Mutating a minibinder against a DUF1877 domain-containing protein from Selenomonas

The target, a DUF1877 domain-containing protein from Selenomonas, had this sequence: MIYGLLKFKGGKIMGMCANYYEISDEQFKEIESSLDVIYDFSERGEVNEADIDKMWDALHFLLTGESAMYRLEDNLLSNMVVGKTALDNKGILIGYTEPTRVKEIAKELDQVNFDDILKKFNMQECKEEELYPNIWDYEEETEEIMEDLTYSFDTLNKLYHSAAEHNHGVLVMID

The starting design, a 78-residue minibinder, had this sequence: MSLRERIRSRIESSREAAREFGLLDILPPELFEAYQRELDESDDLESVRRTFGYYVMNPPGGKLPPEAYAEFKRLLKQ

Structure prediction before any mutation:
């Protein structure tokens, strides 16, 4: 309930949501010059997209043992959630993973048993780590949160495999 | 001691650490000033805390040396 309330406060989603874009090298060059170009690509249906809402911090922690605030450059699953390379853009957390690394991530995902990983999920641990969006006191929401984590993982798994097949990079924006 | 006051202290401590490590070229004073203003004006303190922490740990202009990384991580967990 409270998690769902955060999604609809003020008639729009409040807080920081993670959006992922499968992009070509040519598109990445344009985006580096002007971030707003991604909205044009999205509106014209020129990029595959994924949205995992506010689950990015918990998903990163569940997969890597660290909050998403602590990017692990050499960890393929950290790269998946927050990107390998941080990009300079005020007020927006932006990460990018080049096509070669995307293929490595897709290969790693084939070895991940997310059901087994999800057994380690713990609300109190998320609270102690102060993970965004700090909803971990609402024990009655635990099952819905676990479903959202599963959806988030499956969604990224599909996006990264699509990008690997197309020799594309992945841009993540958390804002 | 409120959450807002704790976040303010983290921003100030991080600014001082950036100066002491000689990292103001990739963590400029303007960054910390912008987050102090955002903190003063925002009702969404969790977003401010998380966004600030992310930029300090992941500066786009360069990598943190290991000793600075460790110190910032410690400061952000206070």
């Amino acid at each position: 309930m409270i998690y769902g309330l955060l999604k609809f406060k003020g008639g729009k989603i409040m807080g920081m949501c993670a959006n992922y874009y499968e992009i070509s090298d040519e598109q990445f060059k344009e985006i580096e010059s002007s971030l707003d170009v991604i909205y044009d690509f999205s509106e014209r249906g020129e990029v595959n997209e994924a949205d995992i809402d506010k689950m990015w911090d918990a998903l990163h922690f569940l997969l890597t043992g660290e909050s998403a605030m602590y990017r692990l450059e050499d960890n393929l699953l950290s790269n998946m959630v927050v990107g390998k390379t941080a990009l300079d853009n005020k007020g927006i957390l932006i990460g990018y993973t080049e096509p070669t690394r995307v293929k490595e991530i897709a290969k790693e995902l084939d070895q991940v048993n997310f059901d087994d990983i999800l057994k380690k999920f713990n609300m109190q641990e998320c609270k102690e780590e102060e993970l965004y969006p700090n909803i971990w006191d609402y024990e009655e929401e635990t099952e819905e949160i676990m479903e959202d984590l599963t959806y988030s993982f499956d969604t990224l798994n599909k996006l990264y495999h699509s990008a690997a097949e197309h020799n594309h990079g992945v841009l993540v924006m958390i804002d | 001691m409120s959450l807002r006051e704790r976040i303010r202290s983290r921003i100030e401590s991080s600014r001082e650490a950036a100066r002491e490590f000689g990292l103001l070229d990739i963590l400029p004073p303007e960054l910390f000033e912008a987050y102090q203003r955002e903190l003063d004006e925002s009702d969404d303190l969790e977003s401010v805390r998380r966004t600030f922490g992310y930029y300090v740990m992941n500066p786009p202009g360069g990598k943190l040396p290991p000793e600075a990384y460790a110190e910032f991580k410690r400061l952000l967990k206070q």

The target site lay mostly in loops, including I13 to M16, E66 to R71, E73, G91, I92 and E130 to N134. Helices contributed W56, D57 and E129, and strands contributed A86 and L93. Every structure and binding effect described here was a computational prediction, not a measurement. Each candidate was made from, and compared with, the best design so far, called the working design. At first this was the starting design, which could not be placed on the target with confidence.

Candidate 1. The L76F variant was predicted to bind about as tightly as the working design. In the binder's fourth helix, the new phenylalanine packed against target M69, a plausible hydrophobic pairing. That contact brought no clear advantage, and the mutation was not kept.

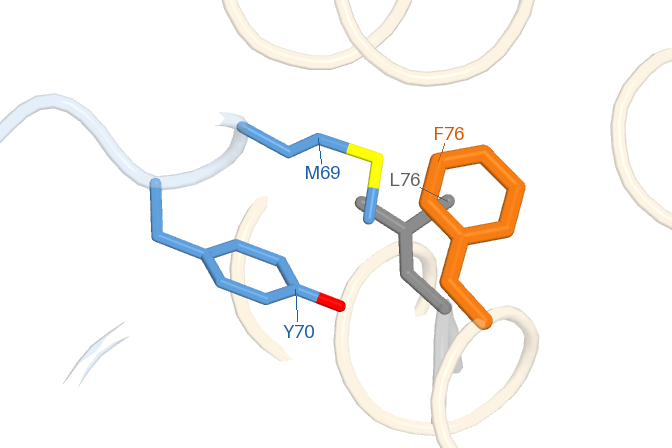
L76F near target M69 and Y70, with the old side chain in gray, the new one in orange and target residues in blue. The close-ups each come from a single predicted structure, whose polar contacts are dashed; the discussion ignores those that don't recur across predictions.

Candidate 2. R10I, in the binder's first helix, was expected to leave affinity intact. It exchanged a long, positive side chain for a branched hydrophobic one. Neither version had a reliable placement on the target, so there were no contacts to interpret. R10 stayed.

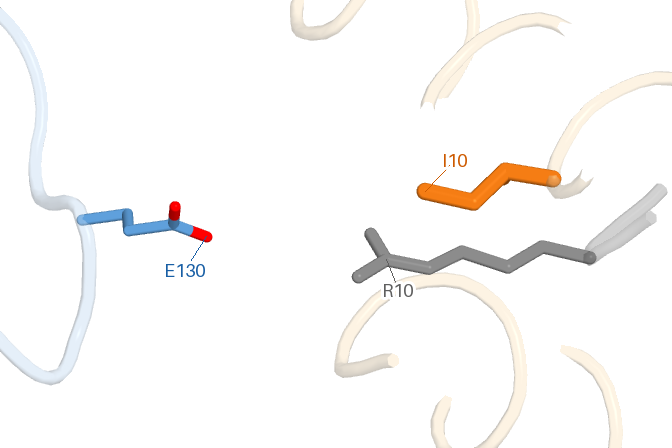
R10I shown with target E130.

Candidate 3. For E46K, the predicted consequence for complex formation was a loss. The mutation reversed a charge in the binder's third helix, but the complex was uncertain both before and after, so no particular contact could be blamed. E46 was retained.

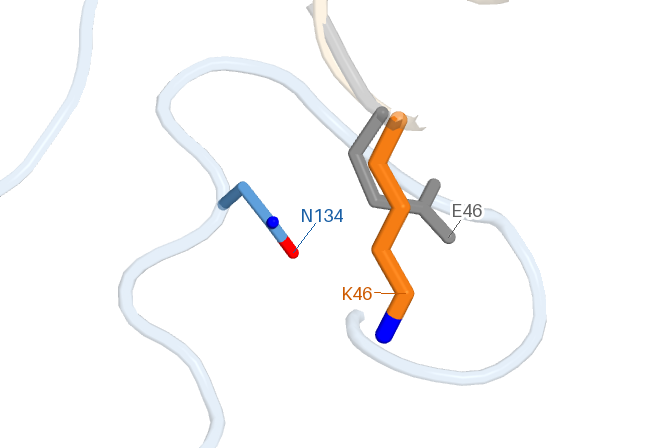
E46K near target N134, with the old binder laid onto the new pose.

Candidate 4. With P60W, the binder was predicted to hold the target more loosely. Proline restricts the backbone, and putting a bulky tryptophan in its place may have disturbed this binder loop. With no trustworthy model of either complex, that remained a guess. The mutation was dropped.

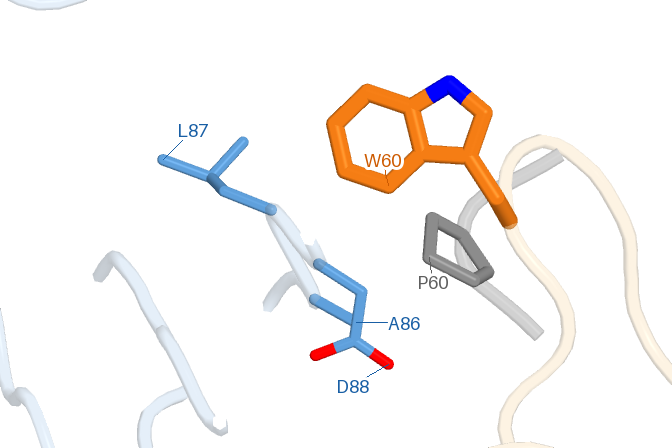
P60W shown with target A86, L87 and D88.

Candidate 5. The K73Y variant was predicted to bind less tightly than the working design. It removed a positive charge from the binder's fourth helix and added an aromatic ring. The binder's position remained unresolved, leaving the loss without a structural explanation, and K73 stayed.

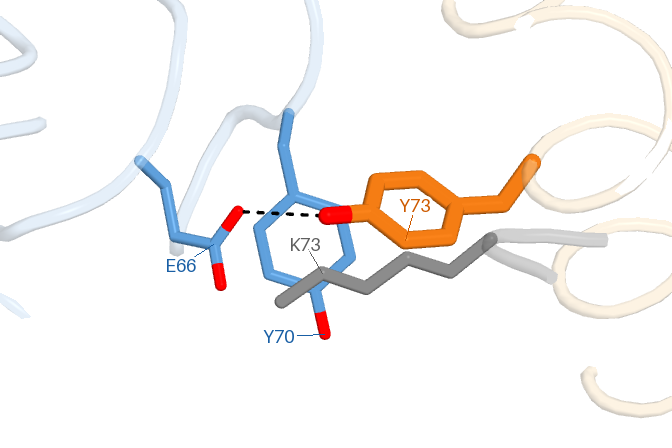
K73Y shown with target E66 and Y70.

Candidate 6. K63R, in a binder loop, was expected to leave affinity essentially unchanged. The arginine formed a salt bridge with target E73. Lysine carries the same charge, which may explain why the exchange offered so little. It was not carried forward.

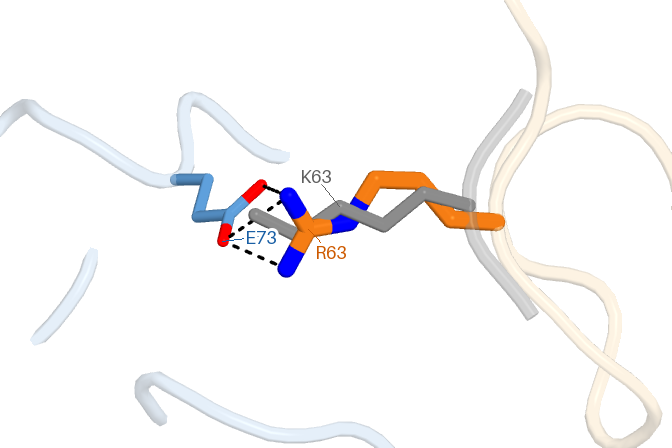
K63R shown with target E73.

Candidate 7. For T51S, the computed effect on complex formation was a gain. The working design had lacked a dependable placement, whereas this variant had one, with S51 in the third helix packed against target M16. Serine is threonine without its methyl group, so the smaller side chain may have let the helix settle against the target, although there were no earlier contacts to compare. T51S entered the working design.

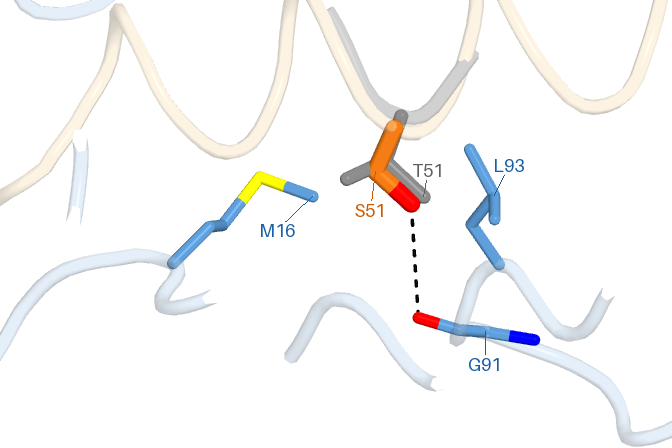
T51S shown with target M16, G91 and L93.

Candidate 8. With N58I, predicted binding became far weaker. N58, in the loop after the binder's third helix, had hydrogen-bonded to the backbone of target M69 and packed against target R71. An isoleucine side chain cannot make that bond, and the variant could no longer be positioned reliably. This suggested that the asparagine helped anchor the binder, and it was retained.

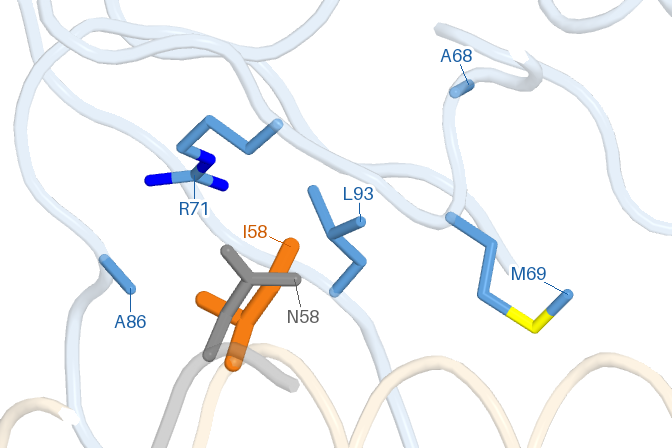
N58I shown with target A68, M69, R71, A86 and L93.

Candidate 9. The K73E variant was predicted to bind less tightly than the working design. Binder K73 had formed a salt bridge with target E66 and packed against target Y70. Glutamate kept the packing but set a negative charge beside E66, and binder R49 also lost its packing on target E130. Since tyrosine had fared worse here too, the likeliest reading was that this position benefited from a positive charge. K73 stayed.

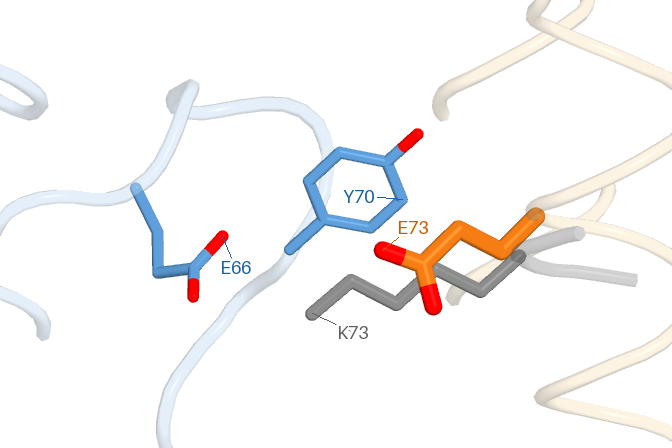
K73E shown with target E66 and Y70.

Candidate 10. S47N, in the binder's third helix, was expected to lower affinity. The serine had packed against target M16 and hydrogen-bonded to target Y132. Asparagine kept the M16 contact, reached target I13 and bonded to the backbone of target M14 in place of Y132. Elsewhere, binder K77 gained a salt bridge with target E66, while binder Y54 lost its packing on target R71. These mixed changes pointed to no single cause, and the mutation was set aside.

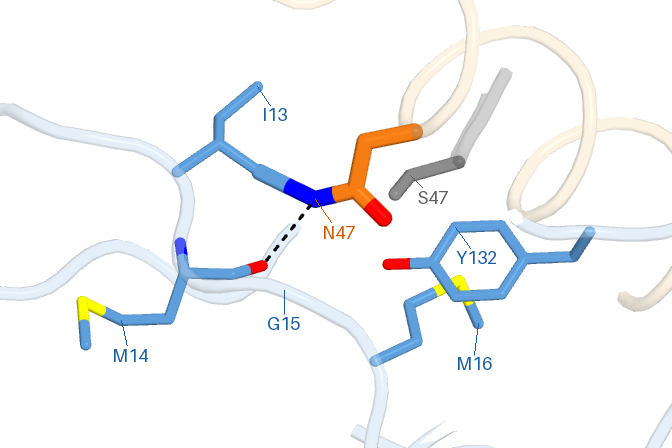
S47N shown with target I13, M14, G15, M16 and Y132.

Candidate 11. For L76F, now on a binder carrying T51S, the predicted consequence was a gain in binding. Leucine had only grazed target Y70, whereas the larger phenylalanine packed against target M69, whose flexible, nonpolar side chain suits an aromatic neighbor. The same mutation had made no difference in candidate 1, so its value apparently depended on T51S, perhaps through better seating of the binder. The working design became T51S/L76F.

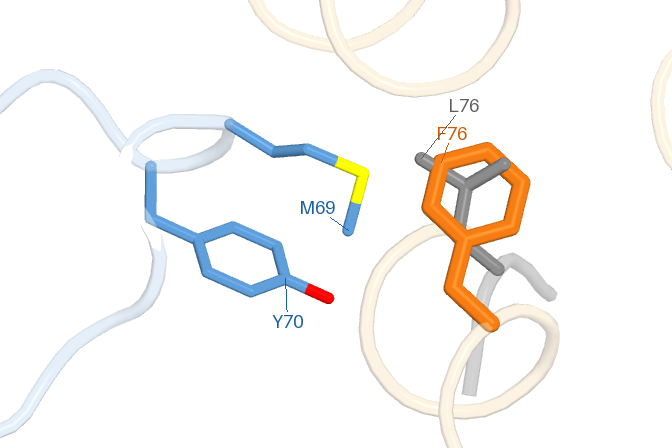
L76F shown with target M69 and Y70.

Candidate 12. With N58H, the binder was predicted to hold the target much more loosely. The asparagine's hydrogen bond to the backbone of target M69 gave way to a complex too uncertain to interpret. Histidine can form hydrogen bonds, but its ring is bulkier and presents its polar atoms differently, so polarity alone seemed insufficient. N58 stayed.

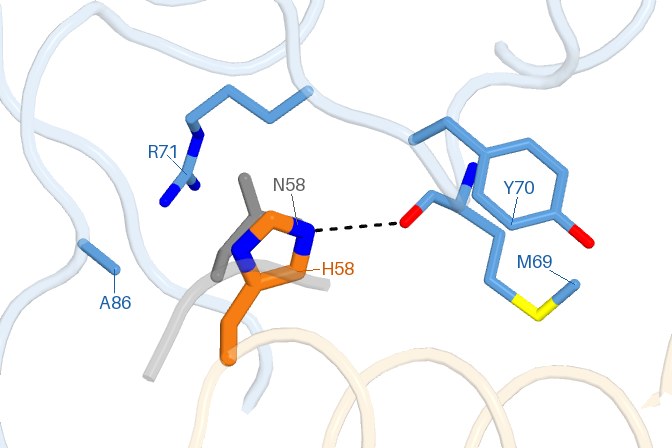
N58H shown with target M69, Y70, R71 and A86.

Candidate 13. The M57L variant was predicted to bind less tightly than the working design. Binder M57, in the third helix, had packed against target Y70. Leucine touched both Y70 and target M69, but binder Y54 lost its own contact with M69. The branched side chain may have fitted less well than flexible methionine and displaced its neighbor. The mutation was not kept.

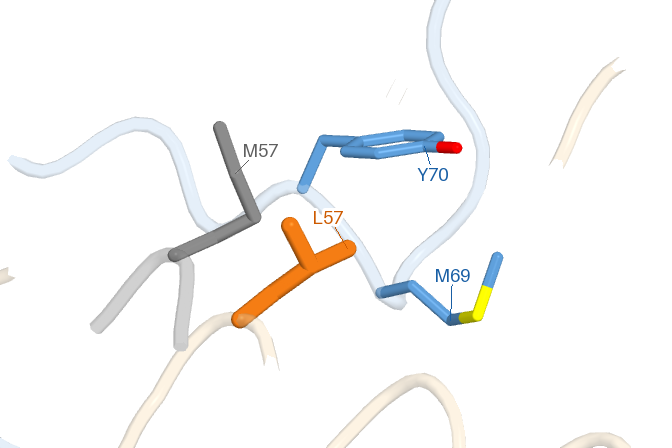
M57L shown with target M69 and Y70.

Candidate 14. N58Q in the binder was expected to lower affinity sharply. Glutamine offers the same amide as asparagine on a side chain one carbon longer, yet the model no longer settled on a convincing arrangement. Taken with the isoleucine and histidine results, this suggested that the bond to the backbone of target M69 required both a polar group and the exact reach of asparagine. N58 was retained.

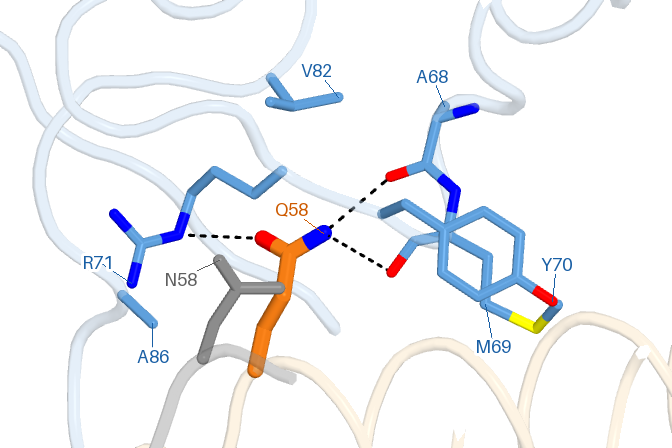
N58Q shown with target A68, M69, Y70, R71, V82 and A86.

Candidate 15. For R50F, the predicted effect on complex formation was a large gain. R50, in the binder's third helix, had packed against target W56, D57, M69 and Y132, with a salt bridge to D57 and a hydrogen bond to the backbone of target E130. Phenylalanine gave up the D57 and E130 interactions, kept W56, M69 and Y132, and added target M16 and A68. Binder R49 also lost its salt bridge with E130, and binder S51 its packing on M16. The surroundings were largely hydrophobic, so a nonpolar ring probably suited them better than a charge that is costly to strip of water. The working design became R50F/T51S/L76F.

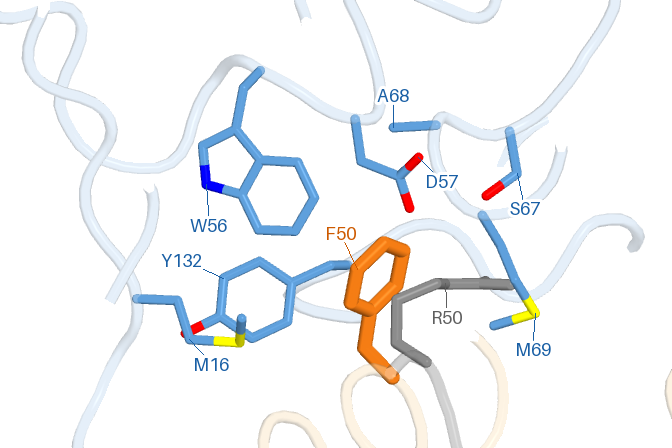
R50F shown with target M16, W56, D57, S67, A68, M69 and Y132.

Candidate 16. With K63R, tried again on this later binder, predicted binding matched that of the working design. Lysine and arginine each formed a salt bridge from the binder loop to target E73, suggesting that either positive side chain served. K63 stayed.

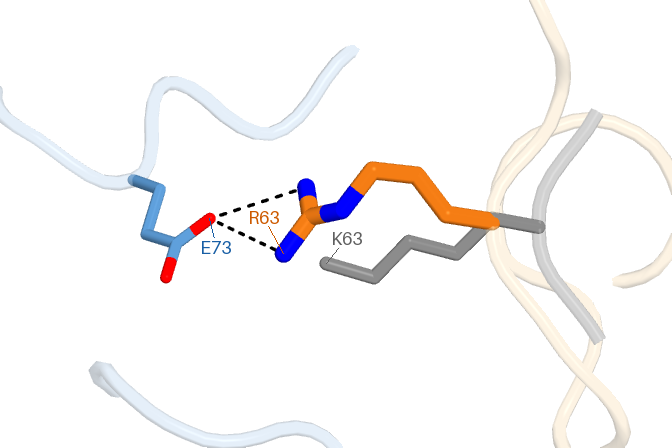
K63R shown with target E73.

Candidate 17. The R6K variant was predicted to bind about as tightly as the working design. From the binder's first helix, lysine preserved the salt bridge that arginine had made with target E130. The shape of the charged group seemed to matter little, and R6 was left in place.

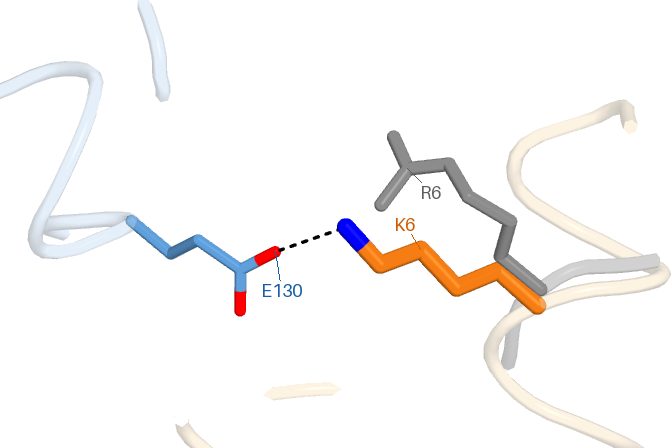
R6K shown with target E130.

Candidate 18. S47Y in the binder was expected to leave affinity intact. Tyrosine kept the packing on target M16, lost the hydrogen bond to target Y132 and reached target F8, while binder R49 regained its salt bridge with target E130. These additions may have offset the loss. Asparagine had also given up the Y132 bond and fared worse, albeit on an earlier design, so that bond alone did not appear to decide the outcome. The mutation was not adopted.

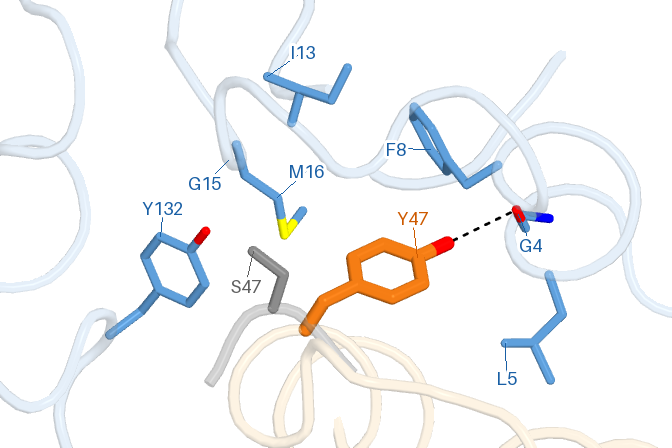
S47Y shown with target G4, L5, F8, I13, G15, M16 and Y132.

The best design overall was R50F/T51S/L76F, from candidate 15. It had a confidently modelled interface and was predicted to bind far better than the starting design.

Its sequence was: MSLRERIRSRIESSREAAREFGLLDILPPELFEAYQRELDESDDLESVRFSFGYYVMNPPGGKLPPEAYAEFKRLFKQ

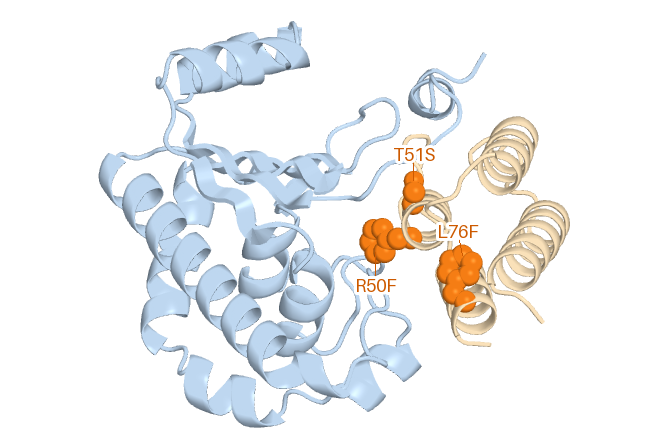
The whole final complex, with the target in pale blue, the binder in pale orange and the side chains that differ from the start as orange spheres.

For this target, the predictions favored a hydrophobic center built around M69. They preferred phenylalanine at binder position 50, among target M16, W56, A68, M69 and Y132, and serine over threonine at position 51. With that serine present, they also favored phenylalanine at 76, against M69. Binder position 58 was the least forgiving, calling for asparagine to bond to the M69 backbone, while methionine was preferred at 57, against target M69 and Y70. Binder Y54 contacted target R71 and L93, Y55 contacted target G91 and I92, and D44 bonded to the backbone of target G15, though none of these binder residues was varied.

Around that center, the models paired positive binder side chains with acidic target residues: K73 with E66, K63 with E73, K77 with E129, and R6 and R10 with E130. Lysine and arginine served equally at 6 and 63. Serine or tyrosine was tolerated at 47, and glutamate was preferred to lysine at 46, which lay against target Y132 and N134 in the final model. The predictions argued against replacing binder N58, even with glutamine, against removing or reversing the charge of binder K73, and against leucine at 57, asparagine at 47 and tryptophan at 60.